The target is a DUF2971 domain-containing protein from Prevotellaceae.

Target sequence: MENNFSIPGLFYKYRSLENLERFLSIIIDRKLYGALYSEMNDPMEGYYKYDPKIEKELIKNIVNGKKKTYICSLSRSGNIGLMWTHYANENKGCCLEVEVTSKTWKEVEVEYSEKMPEIGKDTSVEEVLKTKAKMWSYEQETRFLSPEIDGTIKKRPQLTVRIKRILIGCNVDRTKKSYLEKIIKALDSDIEIVKMHKDDLDYGYIY

Starting minibinder: DEFDLFDADDLADLDGGDDDKKKKARKKLAEAFAAYLKDPTPETKAAARRAFKRAIRAGRFGFEDLMQ

A model of the two together, with the target as the first chain:
Amino acid sequence: MENNFSIPGLFYKYRSLENLERFLSIIIDRKLYGALYSEMNDPMEGYYKYDPKIEKELIKNIVNGKKKTYICSLSRSGNIGLMWTHYANENKGCCLEVEVTSKTWKEVEVEYSEKMPEIGKDTSVEEVLKTKAKMWSYEQETRFLSPEIDGTIKKRPQLTVRIKRILIGCNVDRTKKSYLEKIIKALDSDIEIVKMHKDDLDYGYIY
Amino acid sequence: DEFDLFDADDLADLDGGDDDKKKKARKKLAEAFAAYLKDPTPETKAAARRAFKRAIRAGRFGFEDLMQ
């Protein structure tokens, strides 16, 4: 029961505790930030091998368009060892198990490919945003795309969620772990707290 | 300078107020949370939640600001 970290219908957000105020704001507000695609320097580096001019025009239209799309990336699993390392401060952070309750964001499962995609002038933004190289398949990524938003709107849209469990990293100090539990319960007593163990982590070994 | 979509919300800036506002909000948070831990009632819980919201708006803080 506690050992199921890939519950169907739920998603997983790995977080560092180094910015504690940002972690706690997720619990208080029940919302996850969406990233604006133009905030990425080169999100498609390595995908376009045939015509960099077409790639630049597609990226330019995404970045400079009057309508903006925001993205929230979540994993399908809460025990991915490399995700804990890279996004939860080497297991000193947390992973939030959430149900996405938004009715307006589009769920897009990332498609992993061994072959570099061919991008033409008719390629949609969604098609660009849903493709990743196979080496990243361990992330088990799903992207939530906001509706296109008028660029004059000042407030960043956020993805509404319900937090089911918070998984506390196995390298979180015992005193901090105890204090964090008390903080979480003060903010939302319905959240189940799970203390991760090293044996729970999946590093992708096949026996 | 690359943004990773999994890290995007860690890069968003919170406008910190002046240092006096941050210190005041952190002090009030530590007091309200300690009161909640000593006597958990609906009133102390609500006060702690308000103090957390104020401290978050005032700027960055860590465990050391709470654990005194």

None of these binders was made or tested; all structures and binding effects are predictions.

## Trial 1: K53D+F61R

The binder's Lys53, in helix 2, touched target Ile28, while its loop residue Phe61 lay against target Leu20, Glu21 and Leu24. K53D+F61R ranked far worse than its parent, the starting design. No reliable pose emerged, possibly because arginine suits the two leucines poorly.

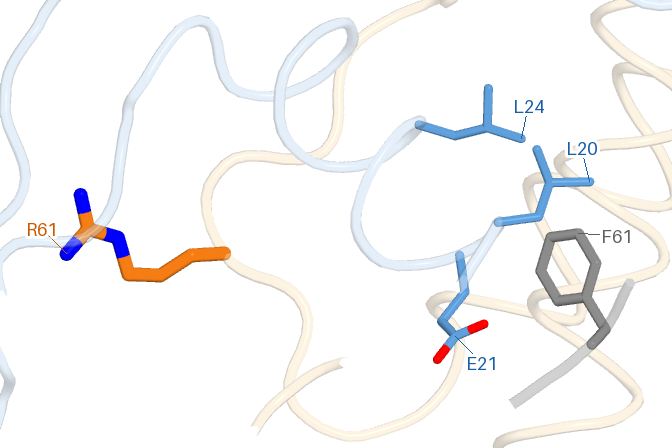
F61R laid onto the parent's pose near target Leu20, Glu21 and Leu24, with the old side chain gray, the new one orange and target residues blue. Dashes in these pictures mark polar contacts in a single prediction; some don't hold up in repeat predictions, and the text doesn't count them.

## Trial 2: R60E+L66V

Two binder loop residues changed: Arg60, which touched target Glu21, and Leu66, which rested on target Tyr179 and Ile183. The predicted effect was strongly negative, and the binder could not be placed confidently. Charge repulsion from Glu21 or valine's shorter reach could be responsible.

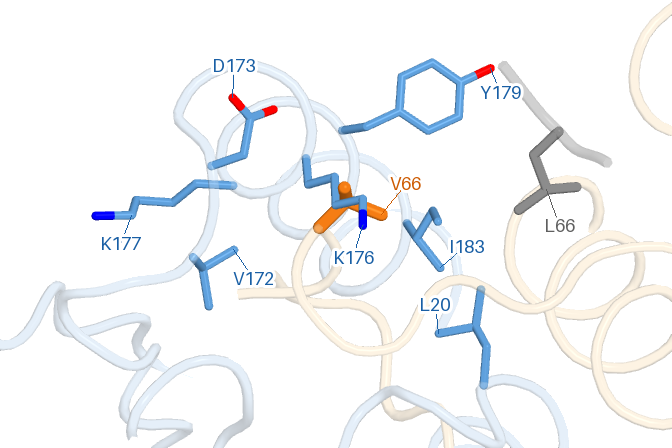
L66V laid onto the parent's pose near target Leu20, Tyr179 and Ile183.

## Trial 3: F6Y+K45F

The binder's loop residue Phe6 sat in a target pocket formed by Ser73, Leu74, Met83, Tyr87, Glu139 and Glu141. Its Lys45, in helix 2, touched target Ala186. The variant ranked far worse. Phe45 kept the alanine contact, but Tyr6 made no lasting contact, suggesting that the pocket could not accommodate a hydroxyl at the ring's tip.

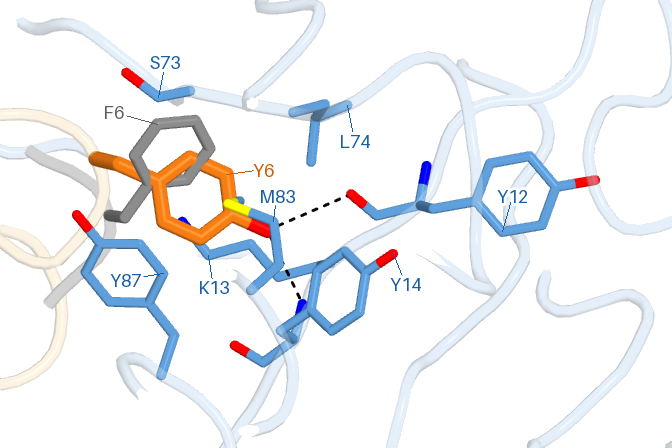
F6Y with target Ser73, Leu74, Met83 and Tyr87.

## Trial 4: L11Q+L66Y

In the binder's loops, Leu11 only grazed target Arg22, whereas Leu66 lay on target Tyr179 and Ile183. Replacing both had a large negative predicted effect and left no dependable pose. Tyrosine may be too bulky at position 66, though there were no contacts to confirm this.

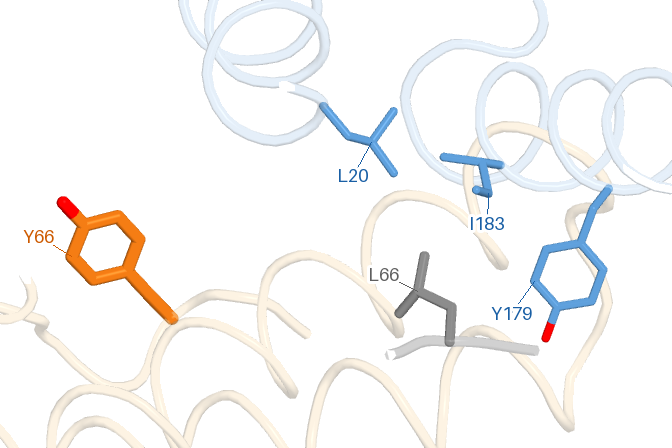
L66Y laid onto the parent's pose beside target Leu20, Tyr179 and Ile183.

## Trial 5: F6W+A12R+L14Y

These edits fell in the binder's N-terminal loop, where Phe6 occupied the pocket, Ala12 touched target Arg22 and Tyr33, and Leu14 met target Glu21. The variant ranked better and became the parent.

Trp6 kept the pocket packing, reached target Ser75 and hydrogen-bonded to target Glu139. Tyr14 added contact with Arg22, while Arg12 kept alanine's contacts but brought a like charge near that arginine. Tryptophan's larger ring and NH donor offer a plausible explanation, although the edit was not tried alone.

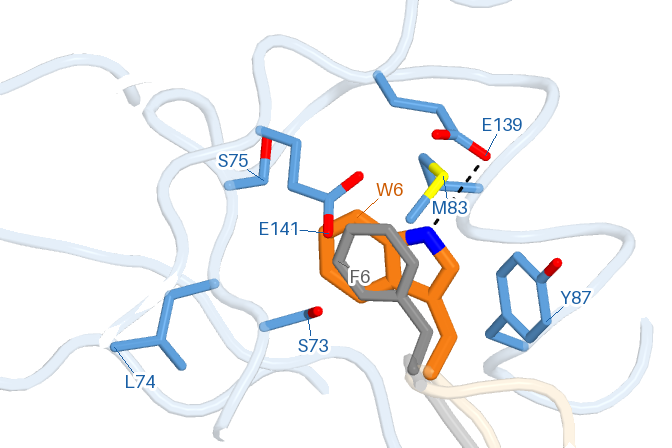
F6W among target Ser73, Leu74, Ser75, Met83, Tyr87, Glu139 and Glu141.

## Trial 6: F52M+F63Y

Binder Phe52, in helix 2, covered target Leu24, Ile183 and Leu187, and the binder's loop residue Phe63 nestled among target Leu17, Leu20, Lys176 and Leu180. The pair ranked far worse. Met52 touched target Leu24 and Ile28 but lost Ile183 and Leu187, while Tyr63 traded packing on Leu17 for a hydrogen bond to its backbone. Reduced hydrophobic coverage was the likely cost.

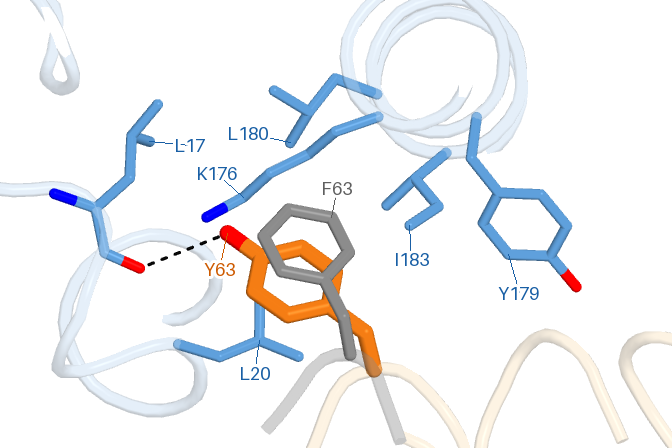
F63Y with target Leu17, Leu20, Lys176 and Leu180.

## Trial 7: E2P+L5E+F33Y

On the binder's N-terminal loop, Glu2 sat near target Glu45 and Leu5 touched target Met40 and Ile71. Its Phe33, in helix 1, lay on target Tyr179, Lys182 and Ile183. The predicted effect was strongly negative.

The pose shifted. Pro2 and Glu5 found contacts around Met40, but Tyr33 scarcely reached its partners, and binder Trp6 lost target Leu74, Ser75 and Met83. The new contacts apparently could not offset a partly vacated pocket.

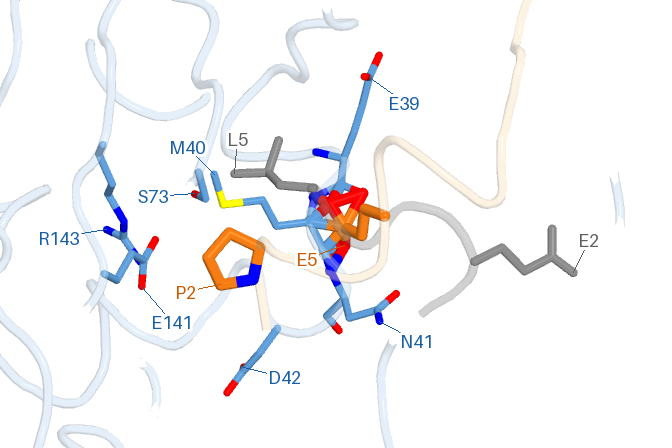
L5E and E2P near target Glu39, Met40, Asn41 and Ser73, with the parent laid onto the new pose.

## Trial 8: R12Y+R49W+F61K

Binder Arg12 touched target Arg22 and Tyr33, Arg49 in helix 2 hydrogen-bonded to the backbone of target Leu187, and Phe61 covered target Leu20, Glu21 and Leu24. This combination ranked far worse, with no trustworthy pose. As in trial 1, a charge replacing the ring at position 61 is a reasonable suspect.

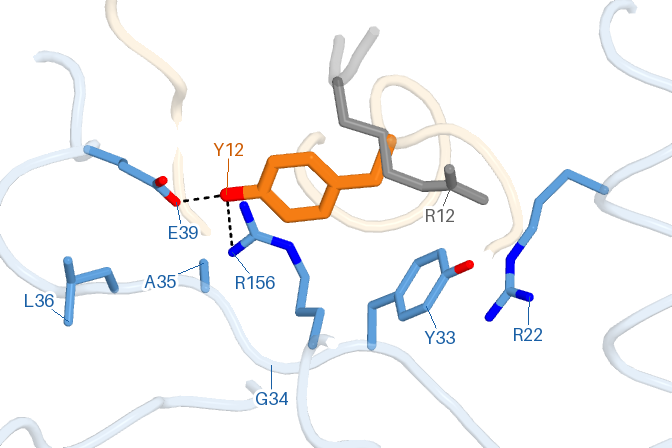
R12Y near target Arg22 and Tyr33.

## Trial 9: K45F+L66I

The parent's Lys45 touched target Ala186 and hydrogen-bonded to target Ser189, while its Leu66 contacted target Tyr179 and Ile183. A large negative effect was predicted. Phe45 lost the serine bond, and binder Ile66, Phe33 and Leu37 all lost Tyr179. Even a change in side-chain branching may disturb this cluster, though K45F could share the blame.

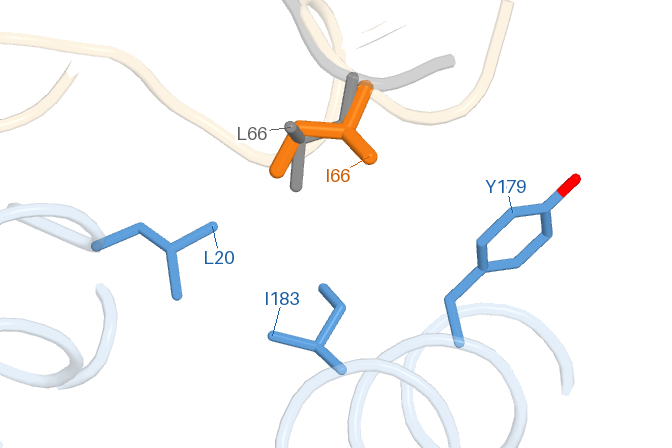
L66I beside target Leu20, Tyr179 and Ile183.

## Trial 10: I56R+R60E

Binder Ile56, in helix 2, lay against target Glu21, Leu24 and Ser25. Binder Arg60 hydrogen-bonded to target Asn19 and formed a salt bridge with Glu21. The variant ranked far worse. Arg56 bonded to Ser25 and target Asp29 but left Leu24, and Glu60 lost the Glu21 bridge. The added polar contacts seemingly did not repay those losses.

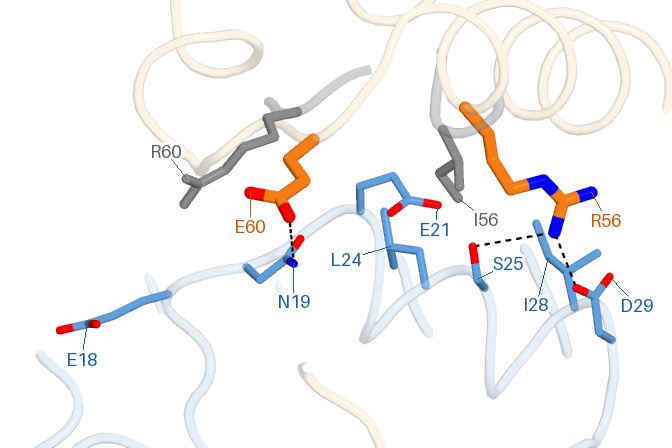
I56R and R60E with target Asn19, Glu21, Leu24, Ser25 and Asp29.

## Trial 11: F3K+F33W

The binder's loop residue Phe3 touched target Met40, and its Phe33 met target Tyr179, Lys182 and Ile183. The predicted effect was about neutral, so the parent stayed. Lys3 still touched Met40, and Trp33 added target Ala186 and a hydrogen bond to Tyr179. However, binder Leu37 lost Lys182 and binder Leu66 lost Ile183, so gains and losses may have cancelled.

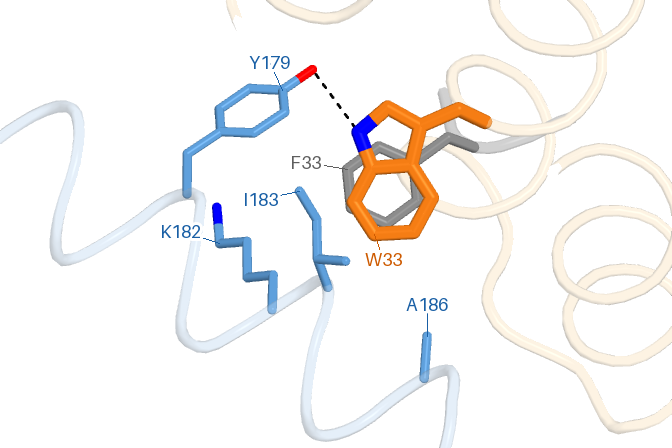
F33W against target Tyr179, Lys182, Ile183 and Ala186.

## Trial 12: F33W+F61Y+L66V

Binder Phe33 and Leu66 shared target Tyr179 and Ile183, while Phe61 covered target Leu20, Glu21 and Leu24. Together the edits ranked far worse. Trp33 reached target Ala186 but lost Tyr179, Tyr61 lost Leu20, and Val66 only brushed its partners. Since Trp33 appeared in a neutral variant, the other two edits are likelier causes.

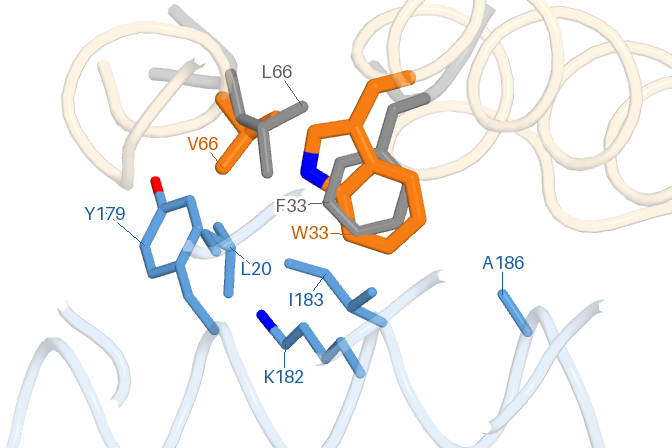
F33W and L66V with target Tyr179, Lys182, Ile183 and Ala186.

## Trial 13: A8L+R49N

The binder's loop residue Ala8 touched target Tyr33, and its Arg49 bonded to the backbone of target Leu187. Here the predicted effect was negative. Leu8 moved to target Ala35 and Met40, while Asn49 touched Leu187 and bonded to the backbone of target Ala186. These contacts do not clearly explain the decline.

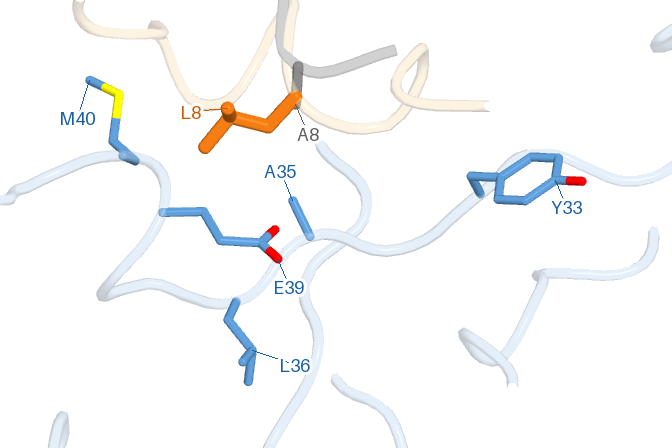
A8L near target Tyr33, Ala35 and Met40.

## Trial 14: R49E+R60L

Two binder arginines were replaced: Arg49, bonded to target Leu187, and Arg60, bonded to target Asn19 and Glu21. The result ranked far worse and had no convincing pose. Glutamate cannot donate arginine's hydrogen bond, and making an acidic binder more negative may also have hurt.

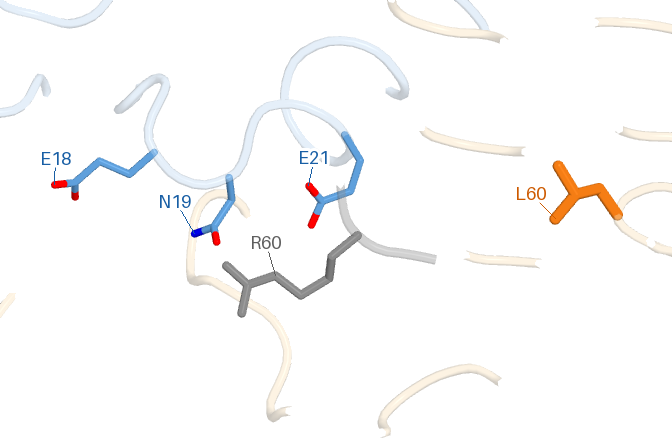
R60L laid onto the parent's pose near target Glu18, Asn19 and Glu21.

## Trial 15: E2K+R60P

Binder Glu2 lay near target Glu45, and binder Arg60, despite its bonds to target Asn19 and Glu21, lay near target Arg22. The predicted effect was positive, making this the new parent.

Lys2 had no persistent partner and Pro60 merely skimmed Glu21, but binder Ala8 and Leu11 gained target Gly34 and Ala35, respectively. Removing like-charge pairings may have helped. Arg60's salt bridge was evidently dispensable here.

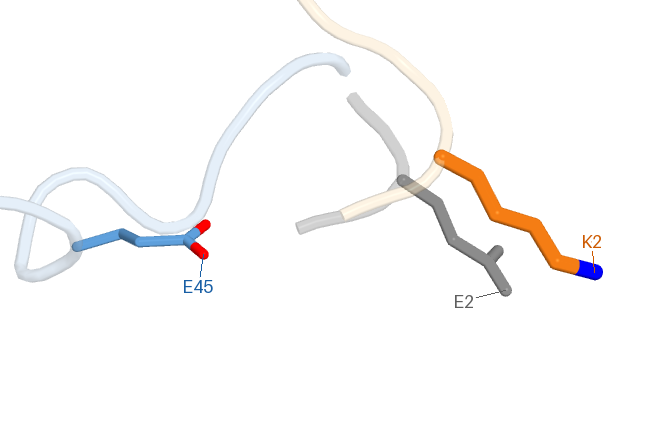
E2K with target Glu45.

## Trial 16: L5F+D9S+L37Q

Binder Leu5 touched target Met40 and Ile71. In the same loop, Asp9 formed a salt bridge with target Lys13 and contacted target Ile26 and Tyr33, while Leu37 in binder helix 1 rested on target Tyr179 and Lys182. The variant ranked worse. Phe5 added target Tyr37 and Arg143, but Ser9 and Gln37 were left with marginal contacts, which probably outweighed that gain.

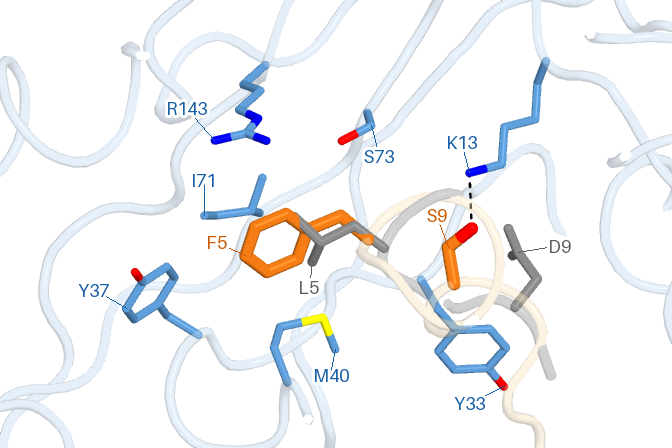
L5F and D9S with target Lys13, Tyr33, Tyr37, Met40, Ile71 and Arg143.

## Trial 17: F3V+I56V

Valine replaced binder Phe3, which touched target Met40, and binder Ile56, which touched target Glu21, Leu24, Ser25 and Ile28. This ranked better and was carried forward. Val3 formed backbone hydrogen bonds with target Glu39 and Asn41, while Val56 retained only Glu21 and Ile28. Binder Lys2, Leu5 and Leu11 also gained contacts, so a better-seated N-terminal loop may explain the improvement.

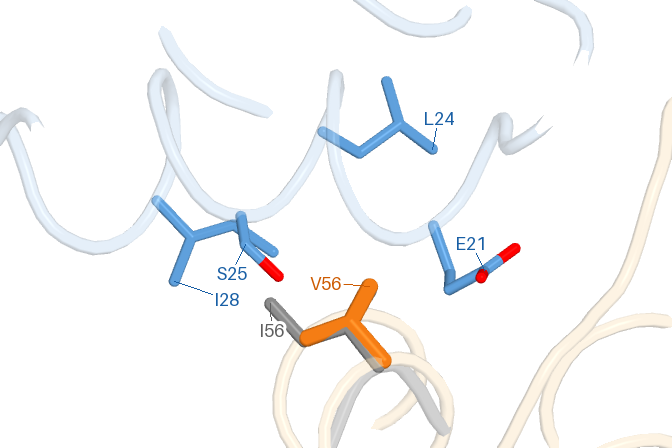
I56V beside target Glu21, Leu24, Ser25 and Ile28.

## Trial 18: Y36L+F61Y

Binder Tyr36, in helix 1, touched target Ala186, and binder Phe61 still covered target Leu20, Glu21 and Leu24. The predicted effect was strongly negative. Leu36 added target Leu187, but Tyr61 stopped packing against Leu20 and Leu24, despite a backbone hydrogen bond to Leu20. Contacts in the N-terminal loop also rearranged. As in trial 12, the hydroxyl may have displaced the ring from its hydrophobic patch.

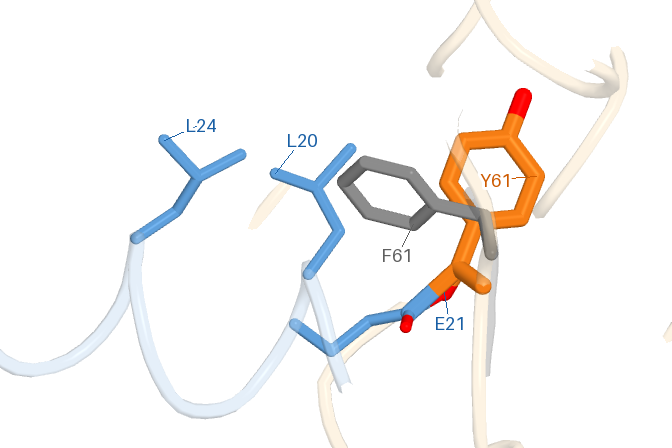
F61Y with target Leu20, Glu21 and Leu24.

## The resulting design

The best design came from trial 17 and ranked far better than the start, with a confidently predicted interface. It carried E2K+F3V+F6W+A12R+L14Y+I56V+R60P.

Final sequence: DKVDLWDADDLRDYDGGDDDKKKKARKKLAEAFAAYLKDPTPETKAAARRAFKRAVRAGPFGFEDLMQ

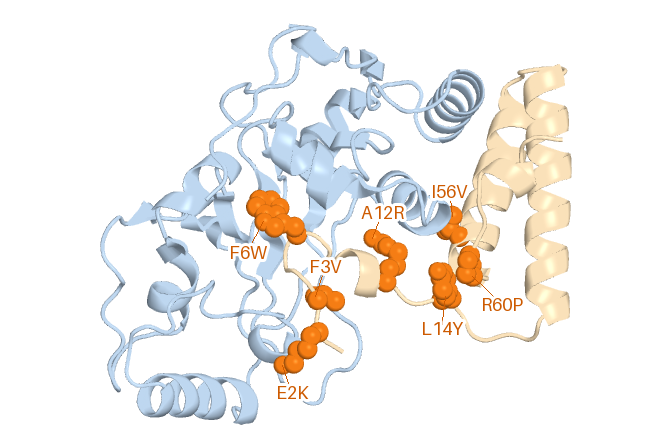
The whole final complex, with the target pale blue, the binder pale orange and side chains that differ from the start as orange spheres.

## What this target wants

The predictions favor a binder that holds two regions. In its N-terminal loop, they favor tryptophan at position 6 for the pocket around target Met83 and Glu139, leucine at 5 against target Met40 and Ile71, and a backbone at 3 that pairs with target Glu39 and Asn41. Aspartates at 9 and 10 complement target Lys13 and Arg15.

Against the target helices bearing Leu24 and Ile183, the predictions favor hydrophobic binder residues: phenylalanine at 52, 61 and 63, phenylalanine or possibly tryptophan at 33, and leucine at 37 and 66. Valine at 56 and proline at 60 were accommodated.

They disfavor tyrosine at 6, charge or a hydroxyl at 61, reshaping Leu66, and trading hydrophobic packing for polar bonds. Because every trial combined edits, each of these single-position preferences remains an inference.